# Nanobody substitutions against a Gemmatimonadota receptor L-domain protein

The target is a receptor L-domain domain-containing protein from a Gemmatimonadota bacterium.

Target sequence: MRGIFELDVRSILPLLVALAGCGKDPVAPVVLEEGVVIASPADIAALRERGGAAYIIDGDLQIVGSSLVALKGLEGLRRVEGSVEIWFNDRLESLAGLEGLESVGAGLGPADASPPLPTPAAGKVAHVVEGLLIFENKALRSLEGLKNLASVNGGLALVRNEALTALTDMPHLVEIEGSVDIWFNDALQSLEGLHYLARVRDFLEVSGNGALQSLDGLRGISHVGADLIISNNALLPQSEVWAFAERMVAEGFAGAVIVGDNLAD

Starting nanobody, numbered sequentially along the chain: EVQLVESGGGLVQAGESLRLSCAASGSLDDFNYIGWYRQPPGKQREGVAAILNSGTTNYAESVKGRFAISKANAKNTVYLQMNSLRPEDTAVYYCKVSLEIYHYWGQGTQVTVSS

Predicted starting complex, target first:
């Protein structure tokens, strides 16, 4: 097929390339070899100047304590090799600007292909120490901007985003190579947007979401690799939580099932 | 920072009882749940029992009716009462506290049940 692009019809070559494209490879993105901190529009502008139309961050992306309302100017970002941390952005209303983002984190090896794990060290262990971490963004109303996210090699954590009412469709996000933690998002009514998610490598935890009314957004889940925790969701019918847990067990889930303090019915 | 210390393990005969304790260095009032897990010889760690902050309990099917989890808030301690012990209950037992995105684990205590 590539040979057809060698025709002498130069004035229509852009069209022929598009039509004959059995997946022409794009130009490789620019690799930025350190982590990036964004606290202001000037930081976005500087990053855009360094990265151009398509780039990868070989490190963490931290958007922390900013006055940003949105993330316009980040459309060229394709992948973050480390974590994406979006913390304490009191005026951030959406993630618009991240539409180019396809991947967060480095790939991890296969779960449970290894010998039995050793006895854990005593002390503190976080579910989600890397991955996509969206924490305490008081004005964030949606995850608009994440529609093309296809890979999270680490956890997904949505914690205390008190204005978050809905997610966004993420049709390419089929697997989380870590835990999913959805905690204390006081206004979150639905998990729609996650309905293509089929596999969670570690824990699935949905706790303290006082406005959540349904688990229907998790209907695609067929694998959870560690524990299932669904508790303290005051408007979520307990019968729906048990039905979800029973389906998971019937499909081979073997972890701890920790449910309760949802809506009694 | 929470530190957890398990105690009460030991060697017992089948049919006997043990009570495990998990003492916490900090308050147990703000946790999501507290659990007991066990790792049998040569096997993966598995959940045994859990108690939510409300007092709601959950149990693995293999221990229902024989084990009981309870919490003494004034003592910052969680207990696992294990009755009618069987050889298959032989394992290292671990206490776990879940607090937001963090899990705190104890060192474990060995329980061995002879036939």
């Amino acid at each position: 097929m590539r040979g057809i692009f060698e025709l002498d019809v130069r004035s229509i070559l852009p069209l022929l390339v598009a039509l004959a494209g059995c997946g022409k490879d794009p130009v490789a993105p620019v690799v930025l070899e350190e982590g990036v901190v964004i606290a202001s529009p000037a930081d976005i502008a500087a990053l855009r100047e360094r990265g151009g139309a398509a780039y990868i961050i070989d490190g963490d992306l931290q958007i922390v304590g900013s006055s940003l309302v949105a993330l316009k100017g980040l459309e060229g970002l394709r992948r973050v090799e480390g974590s994406v941390e979006i913390w304490f952005n009191d005026r951030l209303e959406s993630l618009a600007g991240l539409e180019g983002l396809e991947s967060v984190g480095a790939g991890l090896g296969p779960a449970d292909a290894s010998p039995p794990l050793p006895t854990p060290a005593a002390g503190k262990v976080a579910h989600v120490v890397e991955g996509l971490l969206i924490f305490e963004n008081k004005a964030l109303r949606s995850l608009e901007g994440l529609k093309n996210l296809a890979s999270v090699n680490g956890g997904l954590a949505l914690v205390r985003n008190e204005a978050l009412t809905a997610l966004t469709d993420m049709p390419h996000l089929v697997e989380i190579e870590g835990s999913v933690d959805i905690w204390f998002n006081d206004a979150l009514q639905s998990l729609e947007g996650l309905h293509y998610l089929a596999r969670v490598r570690d824990f699935l935890e949905v706790s303290g979401n006082g406005a959540l009314q349904s688990l229907d957004g998790l209907r695609g889940i067929s694998h959870v690799g560690a524990d299932l925790i669904i508790s303290n969701n005051a408007l979520l019918p307990q019968s729906e939580v048990w039905a979800f847990a029973e389906r998971m067990v019937a499909e081979g889930f073997a972890g701890a099932v920790i449910v309760g303090d949802n809506l009694a019915d | 920072e929470v530190q957890l210390v398990e105690s009460g393990g030991g060697l017992v005969q089948a049919g006997e009882s043990l009570r495990l304790s998990c003492a916490a260095s900090g308050s147990l009032d703000d946790f999501n749940y507290i659990g007991w897990y066990r790792q049998p010889p040569g096997k993966q760690r598995e959940g045994v029992a859990a108690i939510l902050n409300s007092g709601t309990t959950n149990y693995a099917e293999s221990v229902k009716g024989r084990f009981a989890i309870s919490k003494a808030n004034a003592k910052n301690t969680v207990y696992l009462q294990m009755n009618s012990l069987r050889p298959e209950d032989t394992a290292v037992y671990y206490c776990k506290v879940s607090l937001e995105i963090y899990h705190y684990w104890g060192q474990g205590t060995q329980v061995t049940v002879s036939s």

All structures and changes in binding described here are computational predictions, and none has been checked by measurement.

## 1. L52D, E100Y and Y104G

With L52D in CDR2 and E100Y and Y104G in CDR3, the binder is predicted to bind far worse than the starting design, which remains the incumbent. No reliable pose emerges, so only the original contacts offer clues. L52 lies against target S231, I258 and G260, E100 forms a salt bridge with target R160 and touches W183, and Y104 rests on target K124. Charging a packed leucine and removing an aromatic ring could each be costly.

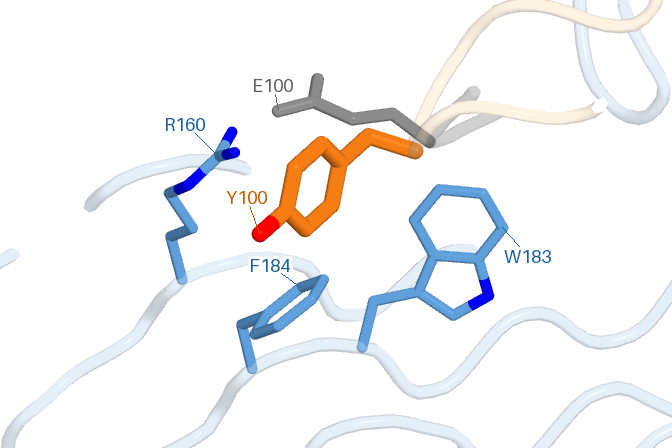
E100Y, laid onto the earlier pose, is shown near target R160, W183 and F184, with the old side chain gray, the new one orange and target residues blue. Only one of the repeated predictions is pictured each time, with dashes for its possible hydrogen bonds; the text goes by what most predictions agree on, which may be fewer bonds.

## 2. S98N and E100P

The CDR3 pair S98N and E100P is predicted to bind better, and this design becomes the incumbent. Where S98 only grazes target E205, the longer N98 hydrogen-bonds to it and lies against target W183. P100 gives up the R160 salt bridge and sits on target W183 and F184, an aromatic surface suited to its nonpolar ring.

The pose shifts. Binder E1 gains a salt bridge to target K124 and binder N32 a hydrogen bond to target S207, while binder K96 loses its salt bridge to target D227. Neither substitution can be credited alone.

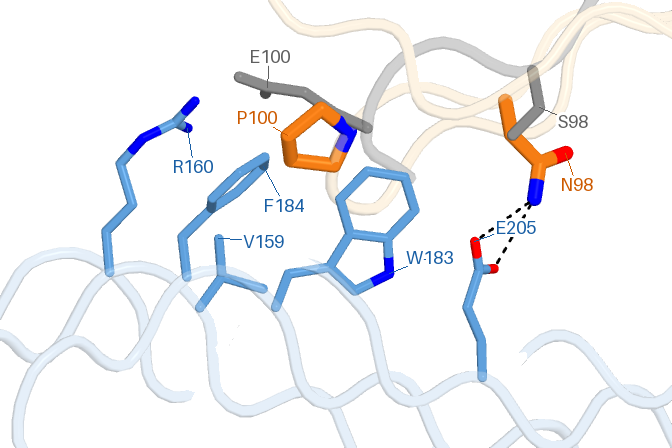
E100P and S98N are shown with target V159, R160, W183, F184 and E205.

## 3. D30G, S54K and Y102F

Adding D30G in CDR1, S54K in CDR2 and Y102F in CDR3 gives a design predicted to bind better, and all three carry forward. Position 30 has no persistent target contact before or after. S54 hydrogen-bonds to target D261, whereas K54 packs against it and makes a backbone hydrogen bond, with no salt bridge seen. Y102 touches target V128, but F102 lies along target K124, V125 and A126, where a ring without a hydroxyl may fit more easily.

The pose moves again, and the backbone pairing with target H127 passes from binder H103 to I101.

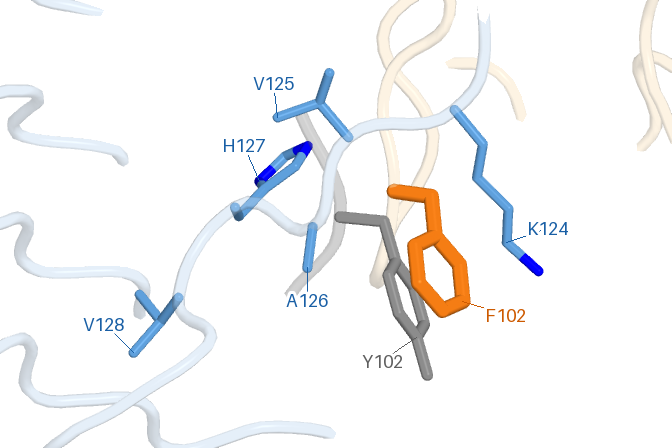
Y102F is shown beside the target stretch from K124 to V128.

## 4. T56S and N58D

Predicted binding is far worse than the incumbent's after T56S and N58D in CDR2, and no dependable pose is found. In the incumbent, T56 hydrogen-bonds to target D261, while N58 touches target I258 and hydrogen-bonds to the V259 backbone. Aspartate lacks asparagine's donor group and brings negative charge toward D261, which may explain the loss, although T56S could contribute.

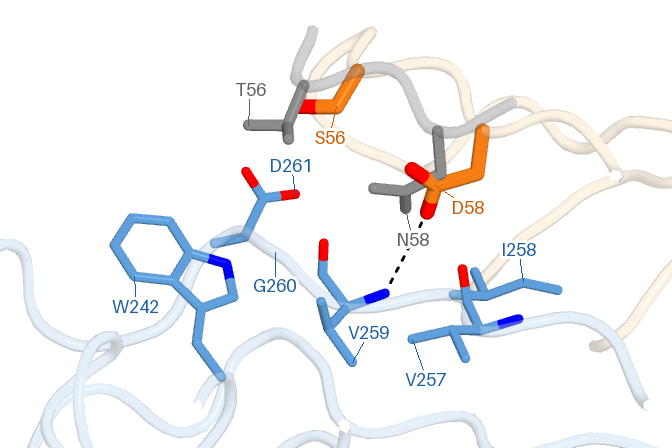
N58D and T56S are shown with target W242 and V257 through D261.

## 5. P100Y and I101V

The CDR3 substitutions P100Y and I101V are predicted to make the design bind worse. Y100 hydrogen-bonds to target R160 and keeps contact with W183, but leaves F184. V101 touches target V159 and W183, giving up isoleucine's contact with F135 and its backbone pairing with H127. Binder H103 also loses its pairing with target V125. The new hydrogen bond apparently cannot offset a looser CDR3 backbone.

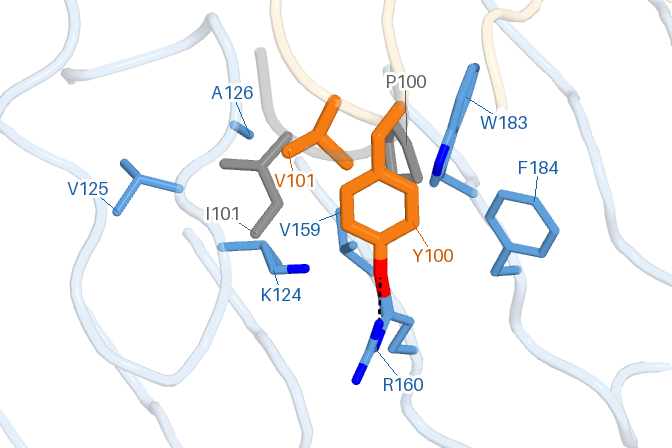
I101V and P100Y are shown with target K124 to A126, V159, R160, W183 and F184.

## 6. P100R and I101F

A design carrying P100R and I101F is predicted to bind far worse. R100 only brushes target W183, where proline covers both W183 and F184, and it may be repelled by target R160. F101 retains the backbone pairing with target H127 but trades F135 for W183. Binder N32 also loses its hydrogen bonds to target E205, S207 and S231, so the disturbance reaches CDR1.

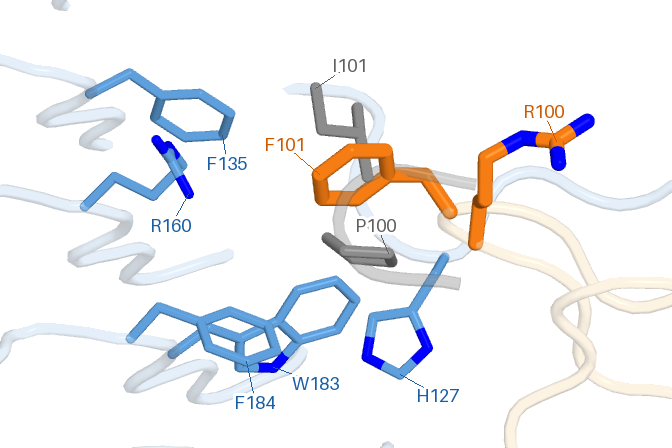
I101F and P100R are shown with target H127, F135, R160, W183 and F184.

## 7. L99D and I101L

With L99D and I101L in CDR3, the binder is predicted to bind far worse. L99 makes a backbone hydrogen bond to target H127, whereas D99 has only marginal contact with target W183. L101 still touches target F135 but no longer pairs with H127. The pose shifts, and binder H103 detaches from target V125. Both changes preserve the backbone groups, so the lost bonds probably reflect a change in how the loop sits.

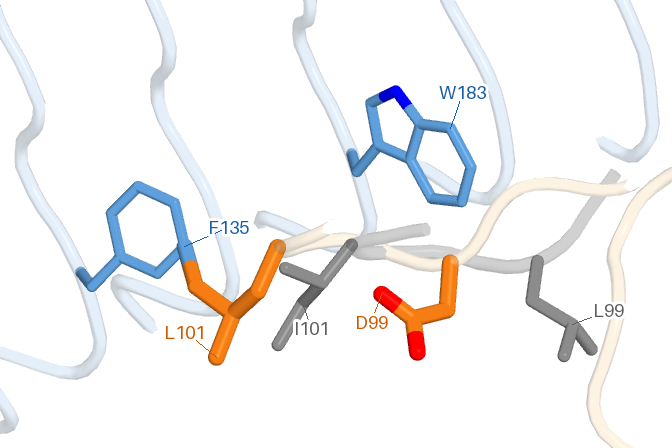
I101L and L99D are shown with target F135 and W183.

## 8. Y33S and H103L

Y33S in CDR1 and H103L in CDR3 yield a design predicted to bind far worse, with no credible pose. In the incumbent, Y33 covers target I229 and I258, a hydrophobic patch that serine is probably too small and polar to fill. H103 pairs with the backbone of target V125 and rests on V125 and H127, where leucine may substitute poorly for its flat ring.

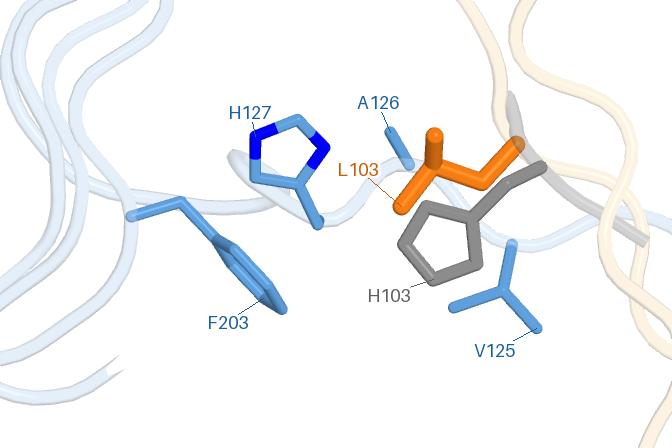
H103L is shown with target V125, A126, H127 and F203.

## 9. N58K and F102V

The combination of N58K and F102V is predicted to bind far worse and cannot be placed reliably on the target. Lysine replaces the short amide that bonds to the target V259 backbone, and valine removes the ring lying along target K124 to A126. Poor results with both aspartate and lysine at 58 suggest a need for asparagine's geometry, though neither is tested alone.

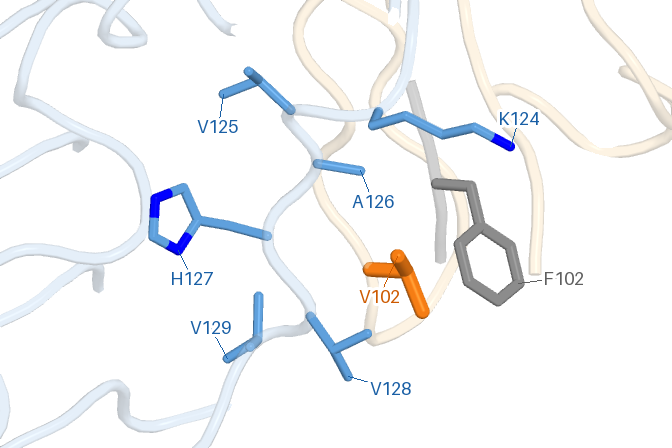
F102V is shown beside target K124 through V129.

## 10. P100K and H103L

Combining P100K with H103L leaves the binder predicted to bind far worse, again without a trustworthy pose. Lysine replaces the proline on target W183 and F184 and, like arginine, could bring positive charge near R160. H103L is shared with design 8, which casts suspicion on it, but each accompanying substitution also removes a contacting side chain.

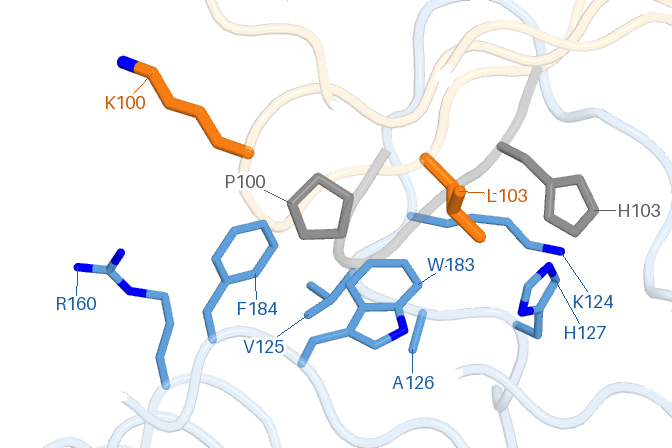
H103L and P100K are shown with target K124 to H127, R160, W183 and F184.

## 11. Y33G and Y104F

The design with Y33G and Y104F is predicted to bind worse. G33 has no side chain to cover target I229 and I258 and makes no lasting contact. F104 leaves target K124, the partner of Y104, and only skims V125 and A126. In the shifted pose, binder I101 pairs with target V129 instead of H127, and binder K54 loses its bond to target D261. CDR3 appears to slide along the target, perhaps because the anchor at 33 is gone.

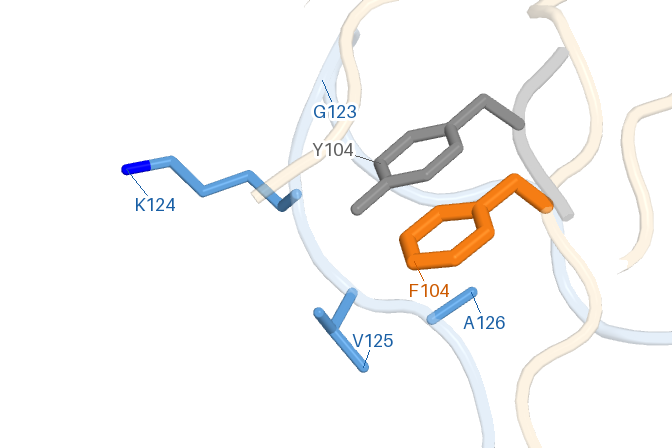
Y104F is shown beside target G123 through A126.

## 12. L52R and N58S

L52R and N58S together are predicted to make the binder bind far worse, and its pose is unresolved. The incumbent's L52 sits against target G260 and D261. Arginine could in principle pair with D261, but may be too bulky here, while serine may not reach the V259 backbone as N58 does. Both charged replacements tried at 52 occur in poorly performing designs.

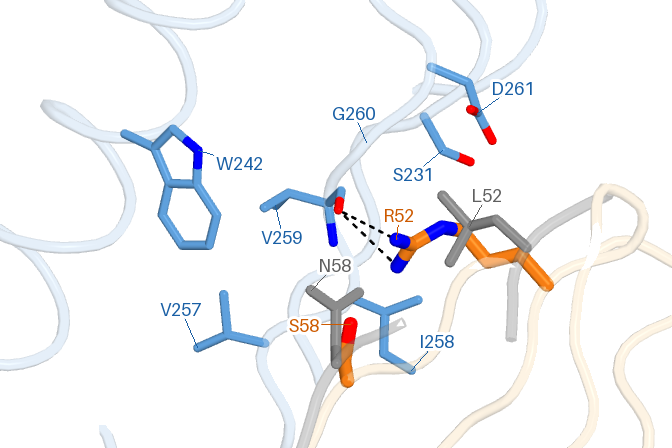
L52R and N58S are shown with target S231, W242 and V257 through D261.

## 13. Y33F, N98Q and I101R

With Y33F, N98Q and I101R, the design is predicted to bind far worse. F33 preserves the packing on target I229 and I258. Q98 hydrogen-bonds to target E205 but loses asparagine's contact with W183. R101 touches target F135 and W183 without the backbone pairing to H127. That lost pairing and a positive charge near target R160 are plausible causes, but the contacts do not fully explain so large a decline.

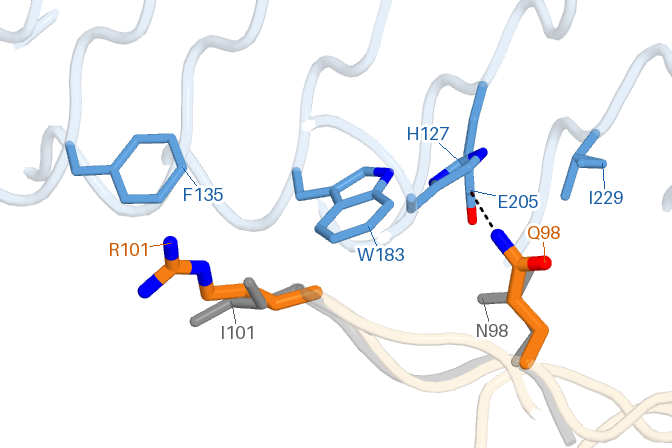
I101R and N98Q are shown with target H127, F135, W183, E205 and I229.

## 14. Y33V and H103W

Introducing Y33V and H103W gives a binder predicted to bind worse. V33 reaches target I258 but not I229. W103 lies against target H127, V129 and F203, and its backbone pairs with H127 instead of V125. Binder I101 moves on to target V129, much as in design 11, while binder L52 and K54 lose contacts with target D261. Added packing by tryptophan evidently does not compensate for what is lost.

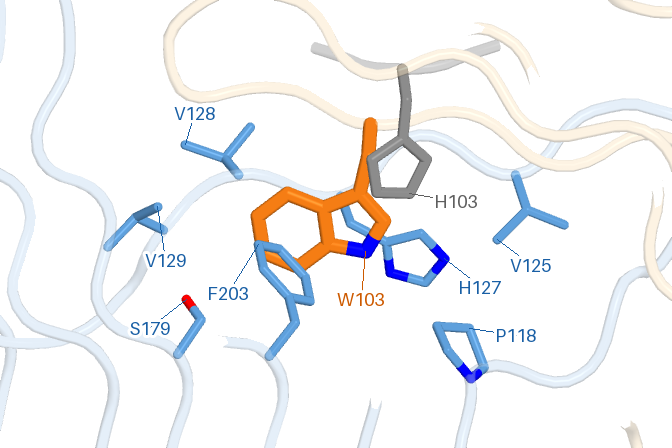
H103W is shown with target P118, V125, H127, V128, V129, S179 and F203.

## 15. Y33F and I101Y

The pairing of Y33F with I101Y is predicted to bind better and replaces the incumbent. F33 covers target I229 and I258 as tyrosine does. Y101 keeps the backbone pairing with target H127 and the contact with F135, extends across E136, V159 and R160, and hydrogen-bonds to E136.

The new contacts point to Y101, although it is not isolated. Its hydroxyl may supply what F101 lacks in design 6, but that design also carries P100R. The shared Y33F suggests that the decline in design 13 arises from N98Q, I101R or both.

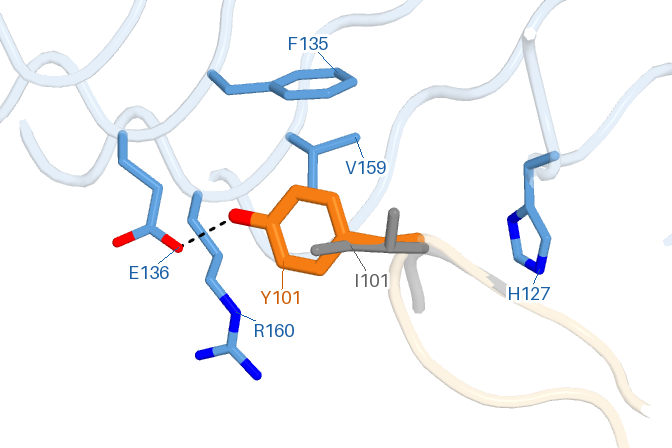
I101Y is shown with target H127, F135, E136, V159 and R160.

## Best design and target preferences

Design 15 is the best overall and is predicted to bind far better than the starting nanobody, with a confidently modelled interface. It carries D30G, Y33F, S54K, S98N, E100P, I101Y and Y102F.

Final sequence: EVQLVESGGGLVQAGESLRLSCAASGSLDGFNFIGWYRQPPGKQREGVAAILNKGTTNYAESVKGRFAISKANAKNTVYLQMNSLRPEDTAVYYCKVNLPYFHYWGQGTQVTVSS

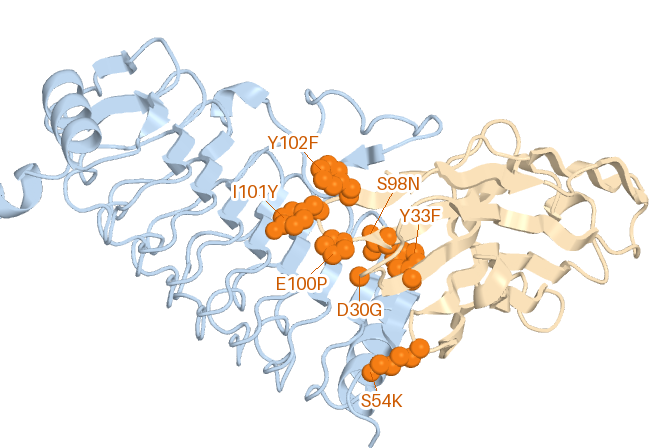
The final complex is shown with the target pale blue, the binder pale orange and side chains that differ from the start as orange spheres.

The predictions favor a CDR3 whose backbone runs along the target, with binder Y101, H103 and W105 paired to target H127, V125 and G123. Its preferred side chains are a short amide at 98 near target E205, proline at 100 on target W183 and F184, and tyrosine at 101 spanning target F135 and E136. The rings of binder F102, H103 and Y104 cover target K124 to H127.

Outside CDR3, the models favor an aromatic ring at binder position 33 over target I229 and I258, and N32 bonded to target E205, S207 and S231. Binder L52, K54, T56 and N58 hold the target stretch from I258 to D261, and framework Y37 bonds to target D227.

The changes to avoid, according to the predictions, are small residues at 33, charge at 52 or 99, replacement of N58 or H103, positive charge at 100 or 101, and anything that displaces the CDR3 backbone pairing. Because every design combines substitutions, these preferences for individual positions remain inferences.